# Tuning a nanobody against a histidine kinase domain

The starting design is a 120-residue nanobody that lays all three CDR loops across the helices of its target, a bacterial signal transduction histidine kinase dimerisation/phosphoacceptor domain-containing protein.

Target sequence: MEVPAMPEDSPETLAHKLARWREARNLILSRFNHDVRAPLTAIVGFAELLGDEELTPEQRVYVQRILEATDKIVAILDEVQKVLHEVEQD

Starting nanobody: QVQLQESGGGLVQAGGSLRLSCAASGSVFRILYAGWYRQAPGKQRELVAHSILDRYIEYADSVKGRFTISRDNAKNTVYLQMNSLKPEDTAVYYCNADIVLRNLEIEEYWGQGTQVTVSS

This is the structural model for those sequences.
Amino acid sequence: MEVPAMPEDSPETLAHKLARWREARNLILSRFNHDVRAPLTAIVGFAELLGDEELTPEQRVYVQRILEATDKIVAILDEVQKVLHEVEQD
Amino acid sequence: QVQLQESGGGLVQAGGSLRLSCAASGSVFRILYAGWYRQAPGKQRELVAHSILDRYIEYADSVKGRFTISRDNAKNTVYLQMNSLKPEDTAVYYCNADIVLRNLEIEEYWGQGTQVTVSS
Repeated sequence: MEVPAMPEDSPETLAHKLARWREARNLILSRFNHDVRAPLTAIVGFAELLGDEELTPEQRVYVQRILEATDKIVAILDEVQKVLHEVEQD
Repeated sequence: QVQLQESGGGLVQAGGSLRLSCAASGSVFRILYAGWYRQAPGKQRELVAHSILDRYIEYADSVKGRFTISRDNAKNTVYLQMNSLKPEDTAVYYCNADIVLRNLEIEEYWGQGTQVTVSS
């Protein structure tokens, strides 16, 4: 059956569904932050470490471009977190 | 291979200050990510402050303007300066770090925590 035989949407049933949606959203936020943070940390970290070496002018530009790209990724992550946080407050 | 040791906790009156330290020992090449988390009795552990090197730094709203994360790479140590402390800051504070080991692998470590108690 594509639609299960369920009790009518009582306030209690609706509250349970909302709690499960909140739990799912919190899991998504946690996974998103942790699963992206680790590889982002590695990219930023090694790019900054590489920038501490004696580089040619061209190589220094490559490092700068990598870090500029991570700045954009962080800005996107910040915006996603804001959106998901607004859903939580609603 | 690496151990994180927090220190600097204790009892302080509201409005006071403490500085927490998290020293990494062992095969540490560099601390990349560093985070301070806290957990009060009966509550979930929450992020207080974290950074990737000195490039990306973020604070929980409840501590912005009062707490500062910093680091000393020569000492492989991360700090949390806590000013204008409030009773609600009372918790066990944990250090978390993603560390580049000498073999260039990155591994995550946690400290065992240090108690901060703020009396009114």

Residues are numbered sequentially along each chain, without an antibody numbering scheme. CDR1 covers target T41, G45 and L49, and CDR3 rests against target A42 and F46. In CDR2, the binder's Y56 lies among target V44, T70, D71 and V74. Salt bridges link binder R55 to target E48 and D71, and binder D98 and E108 to target R37.

Every structure and change in binding here is computed by a model, with nothing measured. Each candidate makes substitutions in the incumbent, the best nanobody so far.

## 1. What do L32→A and Y33→Q do?

They are predicted to diminish binding sharply. In the incumbent, L32 covers target T41 and G45, while Y33 leans on target R37 and T41. The model cannot place the candidate reliably, perhaps because both substitutions remove nonpolar surface from CDR1.

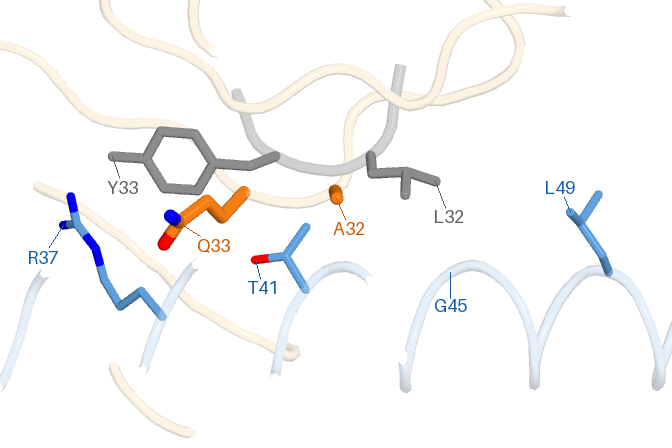
L32→A and Y33→Q near target R37, T41 and G45, with old side chains in gray, new ones in orange and target residues in blue. Throughout, dashed lines are the polar contacts of just the one model drawn; some don't hold up in repeat predictions, and the text doesn't count them.

## 2. How about Y33→W with R55→M?

Predicted affinity is far lower. Tryptophan enlarges the ring beside target R37 and T41, and neutral methionine cannot reproduce arginine's salt bridges to target E48 and D71. Either could matter, but the new contacts are too uncertain to read.

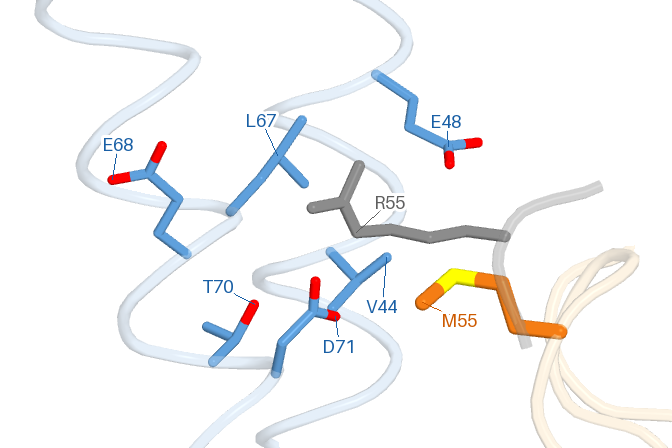
R55→M beside target E48, L67 and D71.

## 3. What follows from L53→D and D98→T?

The predicted effect is strongly negative, and no dependable binding arrangement emerges. Charge offers a possible explanation: aspartate replaces a leucine that lay against the acidic target E48, while threonine gives up the salt bridge to target R37.

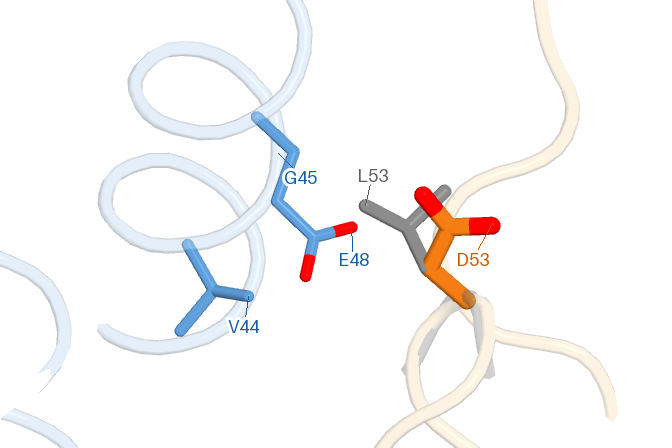
L53→D near target V44, G45 and E48.

## 4. How do Y33→Q, R55→V, D98→Q and L104→W fare?

By the model, this candidate is much less likely to bind. It removes the ring against target T41 and the charges paired with target R37, E48 and D71, and enlarges a residue that only grazed target F46. With four substitutions and an uncertain structure, none can be singled out.

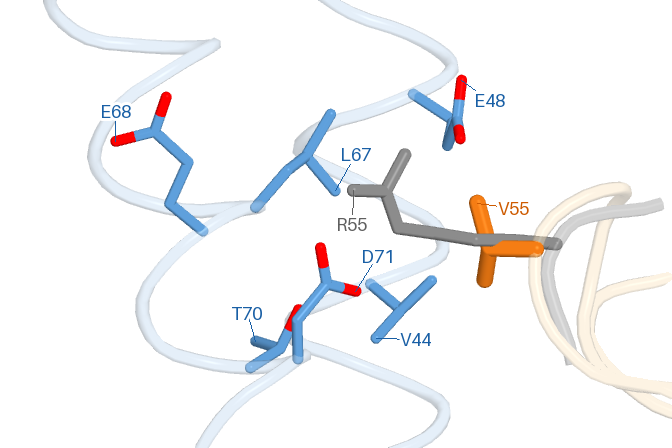
R55→V, overlaid on the incumbent's pose, near target E48, L67 and D71.

## 5. What about L32→M and Y33→I?

Predicted affinity decreases steeply, and the nanobody's position becomes uncertain. Both new side chains are hydrophobic, so the surface around target R37, T41 and G45 may need a particular shape as well as nonpolar cover.

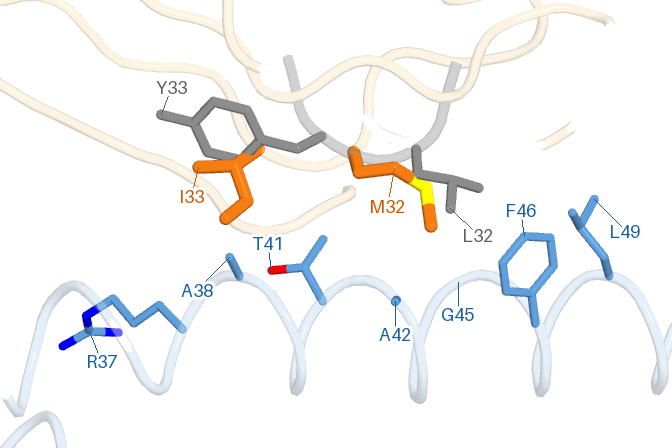
L32→M and Y33→I facing target R37, T41 and G45.

## 6. Do V28→I and I106→V make a difference?

Predicted affinity is lower, so the starting design remains the incumbent. Binder position 28 makes no lasting contact with either side chain. At 106, the shorter valine keeps target F46 but no longer reaches target A42, a plausible cost in this setting.

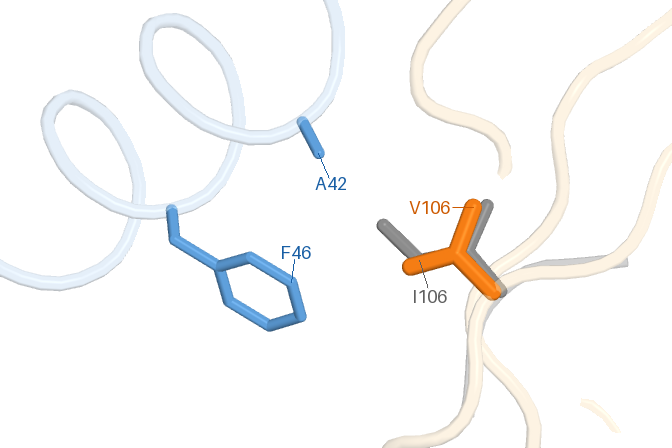
I106→V next to target A42 and F46.

## 7. What happens with E58→Y and D98→Q?

The pair is predicted to boost binding and is carried forward in a new incumbent. E58 sat close to target D78, acid beside acid; tyrosine removes that likely repulsion and rests against target Q81. Q98 trades the salt bridge to target R37 for a hydrogen bond to the backbone of target A38 and contact with target A38 and T41.

Binder L53 also gains contact with target V44. Either substitution could drive the gain, but the charge at 98 is evidently dispensable here.

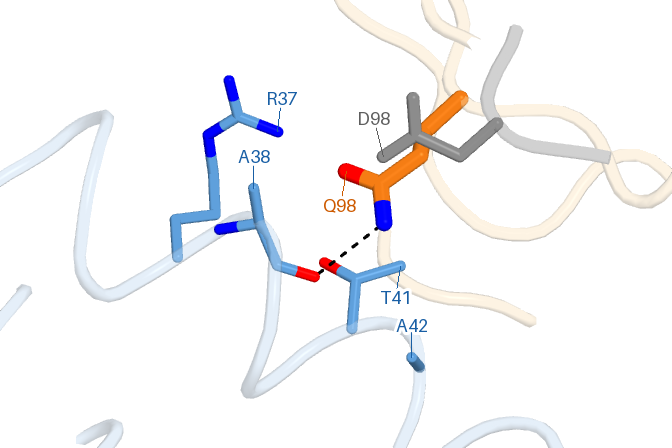
D98→Q among target R37, A38, T41 and A42.

## 8. Where do Y33→I and L53→N lead?

They lead to much lower predicted affinity, with no trustworthy placement on the target. Isoleucine lacks the flat ring that met target R37 and T41. Asparagine puts a polar amide where leucine covered target V44, G45 and E48.

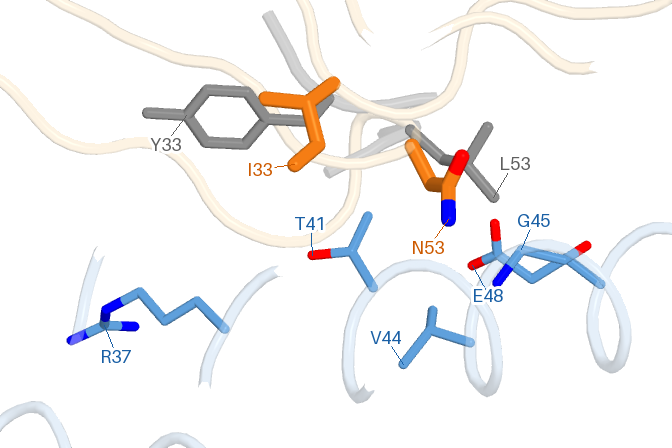
L53→N and Y33→I near target R37, T41, V44 and E48.

## 9. What is the effect of L32→V, H50→S, L53→I and R55→H?

The predicted effect is negative. V32 keeps leucine's contacts, and S50 gives up only a glancing touch of target R37. I53 retains target E48 but loses target V44 and G45, while H55 loses both salt bridges, which may be the larger cost.

Elsewhere, binder V100 reaches target L49, but binder Y56 loses its hydrogen bond to the backbone of target D71.

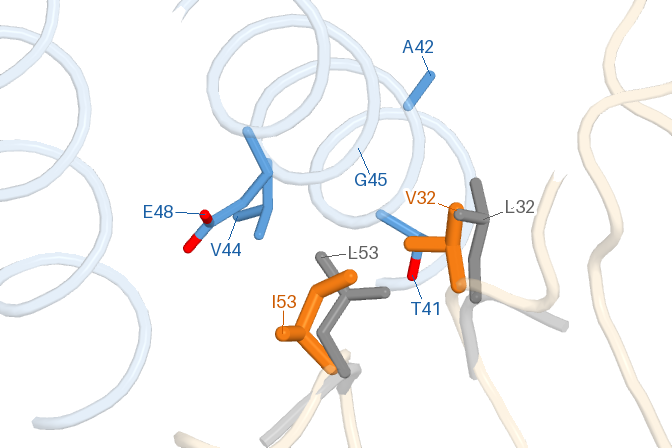
L32→V and L53→I alongside target T41, V44, G45 and E48.

## 10. How does the model judge F29→W with Y33→D?

It finds the candidate far less likely to bind and cannot settle on its position. F29 only brushed target L49, whereas Y33 lay against target R37 and T41. An acid near arginine might look attractive, but any attraction apparently fails to offset the lost ring or the added bulk at 29.

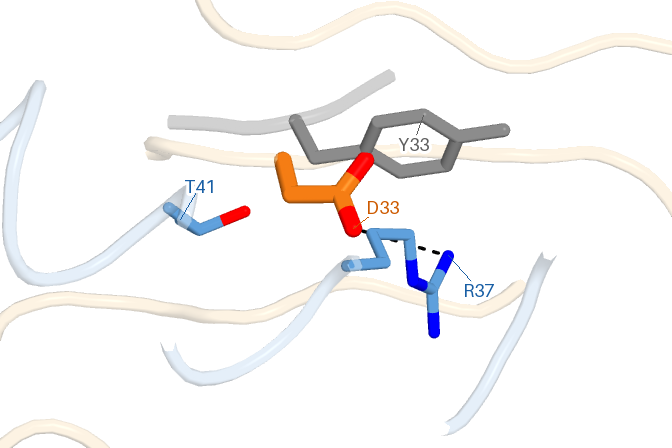
Y33→D beside target R37 and T41.

## 11. What comes of L32→S and N96→S?

Predicted affinity decreases greatly, and the complex is poorly defined. N96 had only marginal contact with target R37, so the likelier cause is replacing leucine's cover of target T41 and G45 with a small polar group.

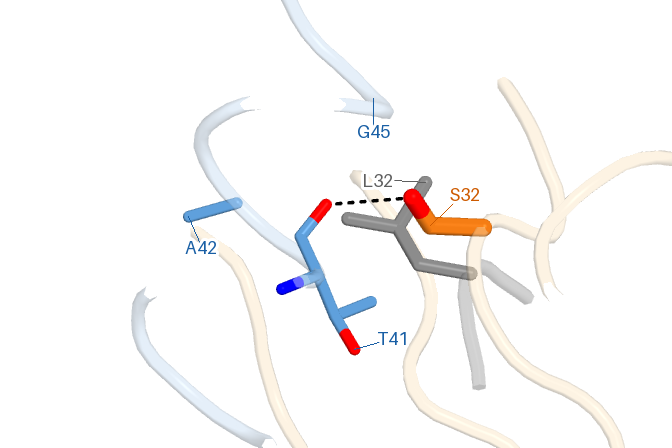
L32→S near target T41, A42 and G45.

## 12. What if Y56→V comes with E108→T?

This is predicted to diminish binding severely. Y56 both nestles against target V44 and V74 and hydrogen-bonds to target T70 and D71; valine's side chain has neither that reach nor a hydroxyl. Threonine removes the charge from E108, which engaged target H34 and R37. The candidate's own contacts are unresolved.

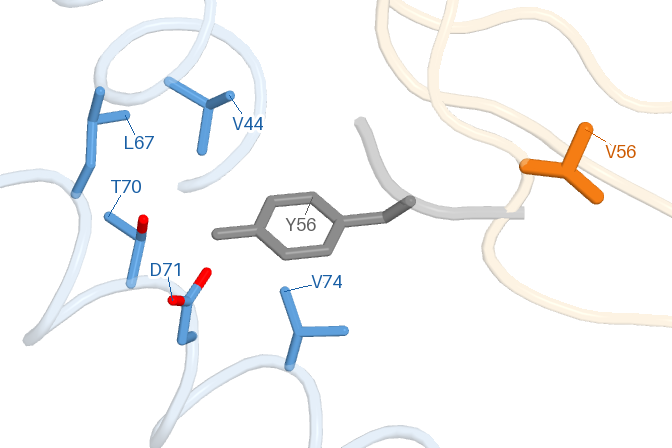
Y56→V, overlaid on the incumbent's pose, among target V44, T70, D71 and V74.

## 13. How do L32→F and D54→K play out?

Predicted affinity increases, and this candidate becomes the incumbent. Phenylalanine keeps target T41 and G45 and extends to target A42, F46 and L49. Glycine has no side chain, so target G45 leaves a shallow hollow that can suit a flat ring.

Binder position 54 has no consistent contact before or after. That points to F32, although the charge reversal could contribute.

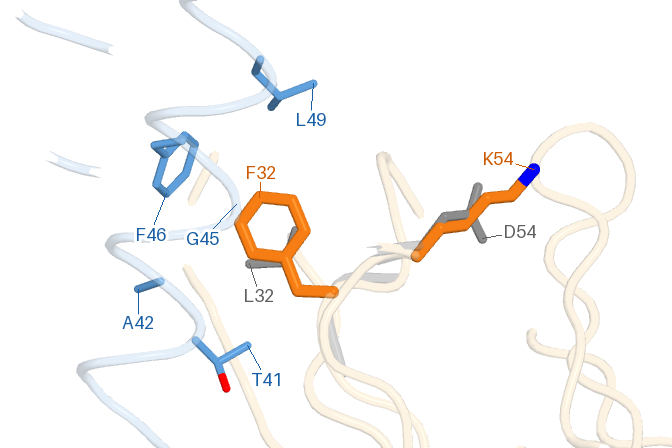
L32→F and D54→K, shown with target T41, A42, G45, F46 and L49.

## 14. What do L53→K and Y56→R bring?

The predicted effect is heavily negative. K53 forms a salt bridge with target E48 but leaves target V44 and G45. R56 retains only target V74, losing tyrosine's hydrogen bonds without pairing with target D71. Binder I52 also reaches target V74, yet the additions seem a poor exchange for tyrosine's fit.

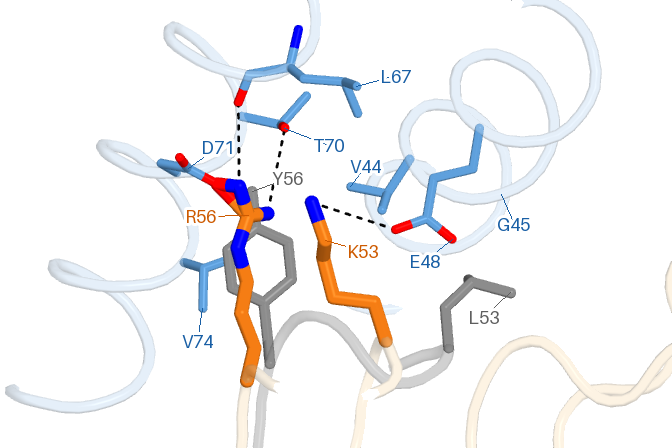
Y56→R and L53→K near target V44, E48, D71 and V74.

## 15. And L53→I with Y56→I?

Predicted affinity is again far lower. I53 keeps target G45 and E48 while losing target V44, and I56 contacts only target V74. A charged and a nonpolar replacement have now shed the same interactions, suggesting that position 56 depends on tyrosine's combination of ring and hydroxyl.

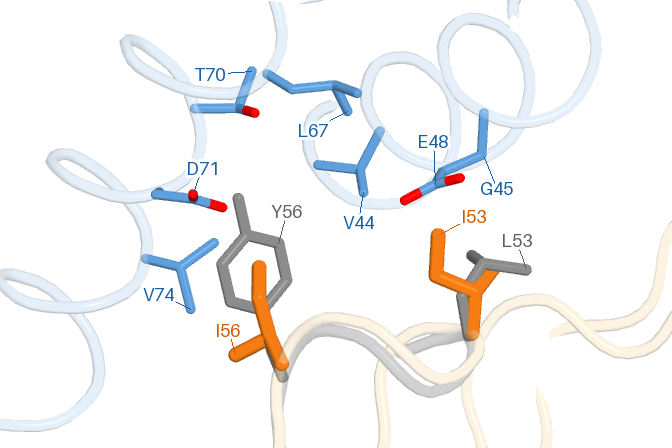
Y56→I and L53→I near target G45, E48, D71 and V74.

## 16. What changes with F32→T and E108→D?

The candidate is much less likely to bind, by the model, and has no reliable orientation. Threonine is probably too small to span the patch from target T41 to L49. Aspartate keeps the charge at 108 but shortens the side chain that hydrogen-bonded to target H34.

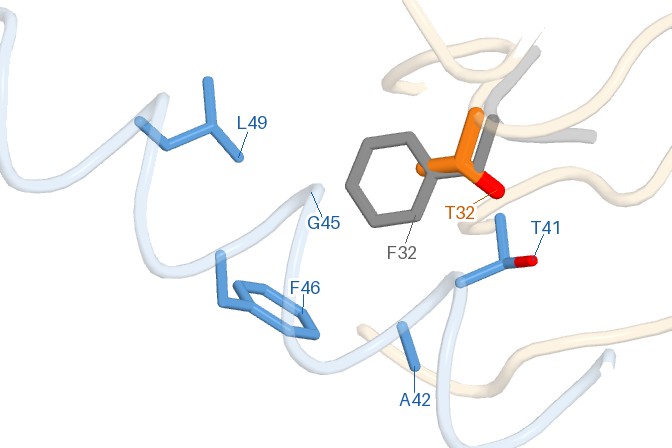
F32→T facing target T41, A42, G45, F46 and L49.

## 17. How do L53→G, R55→K, V100→L and I106→V combine?

Predicted affinity is higher, and all four enter the incumbent. G53 gives up most of leucine's contact, but the backbones of binder K54 and K55 now hydrogen-bond to target E48. K55 keeps the salt bridge to target D71, and binder Y56 gains a hydrogen bond to the backbone of target L67. Glycine's flexibility may let CDR2 settle differently, though no candidate isolates it.

L100 and V106 both stay on target F46. V106 loses target A42, as in candidate 6, so it may simply be tolerated here. Binder F32 also loses target T41.

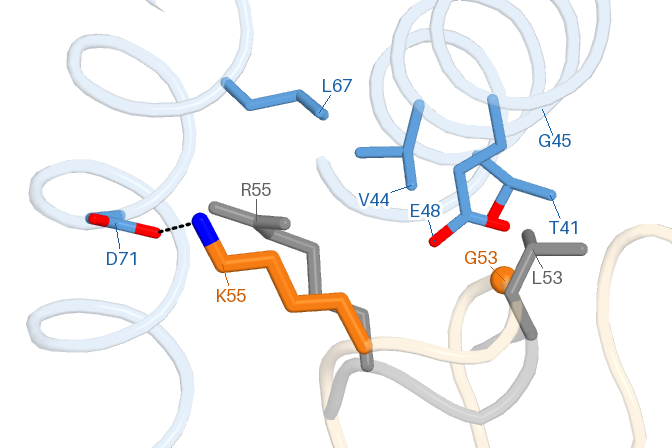
R55→K and L53→G beside target V44, E48, L67 and D71.

## 18. What results from I52→A and Y56→H?

Predicted affinity decreases. Alanine loses isoleucine's contacts with target R37, T41 and V44. Histidine preserves part of tyrosine's role, touching target V74 and hydrogen-bonding to target D71, but misses target V44, L67 and T70.

Binder H50 and K54 gain contacts with target R37 and E48, respectively. Against that, binder K55 loses its backbone bond to target E48, and binder A60 leaves target H85.

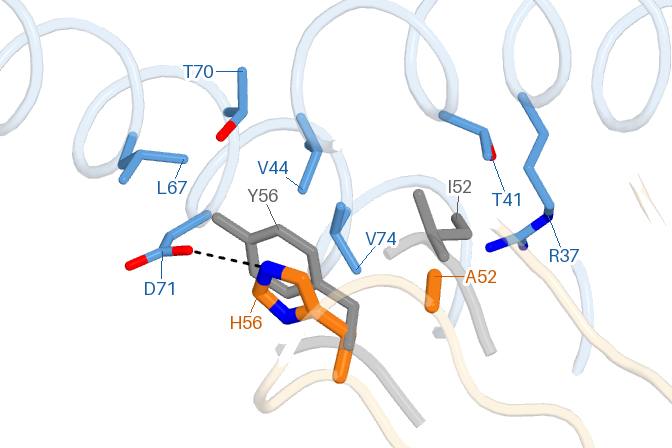
Y56→H and I52→A among target R37, T41, V44, D71 and V74.

## 19. What about F32→L, Y33→R, I52→S and Y58→L?

Together they are predicted to diminish binding greatly, leaving the interface undefined. Three aromatic rings disappear, including Y58, which in the incumbent lies against target D78, Q81 and H85. Serine removes nonpolar bulk near target V44, and the new arginine may repel target R37. Their separate effects are unknown.

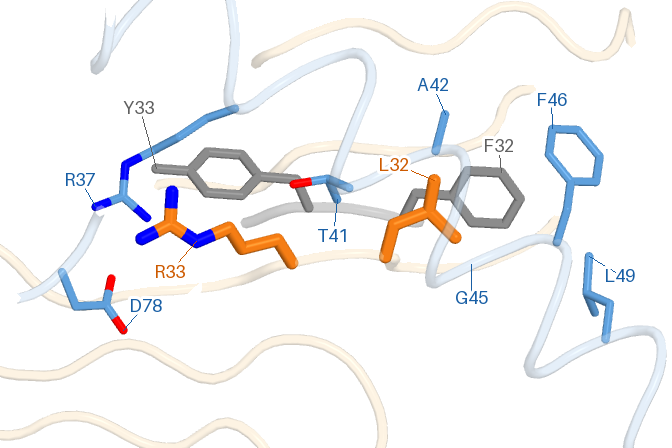
F32→L and Y33→R near target R37, T41, G45 and F46.

## What does this target want from a binder?

The best design is candidate 17, with predicted affinity far higher than the start and a confidently modelled interface. It carries L32→F, L53→G, D54→K, R55→K, E58→Y, D98→Q, V100→L and I106→V.

Final nanobody: QVQLQESGGGLVQAGGSLRLSCAASGSVFRIFYAGWYRQAPGKQRELVAHSIGKKYIYYADSVKGRFTISRDNAKNTVYLQMNSLKPEDTAVYYCNAQILLRNLEVEEYWGQGTQVTVSS

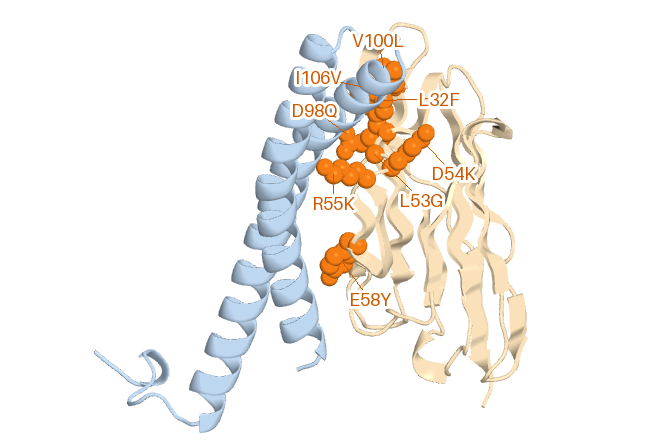
The whole final complex, with the target in pale blue, the binder in pale orange and side chains that differ from the start as orange spheres.

Substitutions always came in groups, so preferences at single positions are inferences. The predictions favor broad nonpolar cover of the target helix from R37 to L49. On the binder, that means phenylalanine at 32, tyrosine at 33, isoleucine at 52, and aliphatic side chains at 100 and 106 against target F46.

Around that core, they favor tyrosine at 56 for its ring and its hydrogen bonds near target T70 and D71, and a positive charge at 55 to pair with target D71. Glycine at 53 goes with a loop whose backbone reaches target E48. The preferred design also has tyrosine at 58 against target Q81 and H85, glutamine at 98 bonding to the backbone of target A38, and glutamate at 108 bonding to target H34.

The predictions argue against small or polar residues at 32, an acid at 58 beside target D78, and removing the charge at 55. Above all, they favor keeping binder Y33 and Y56: every candidate that replaces either has lower predicted affinity.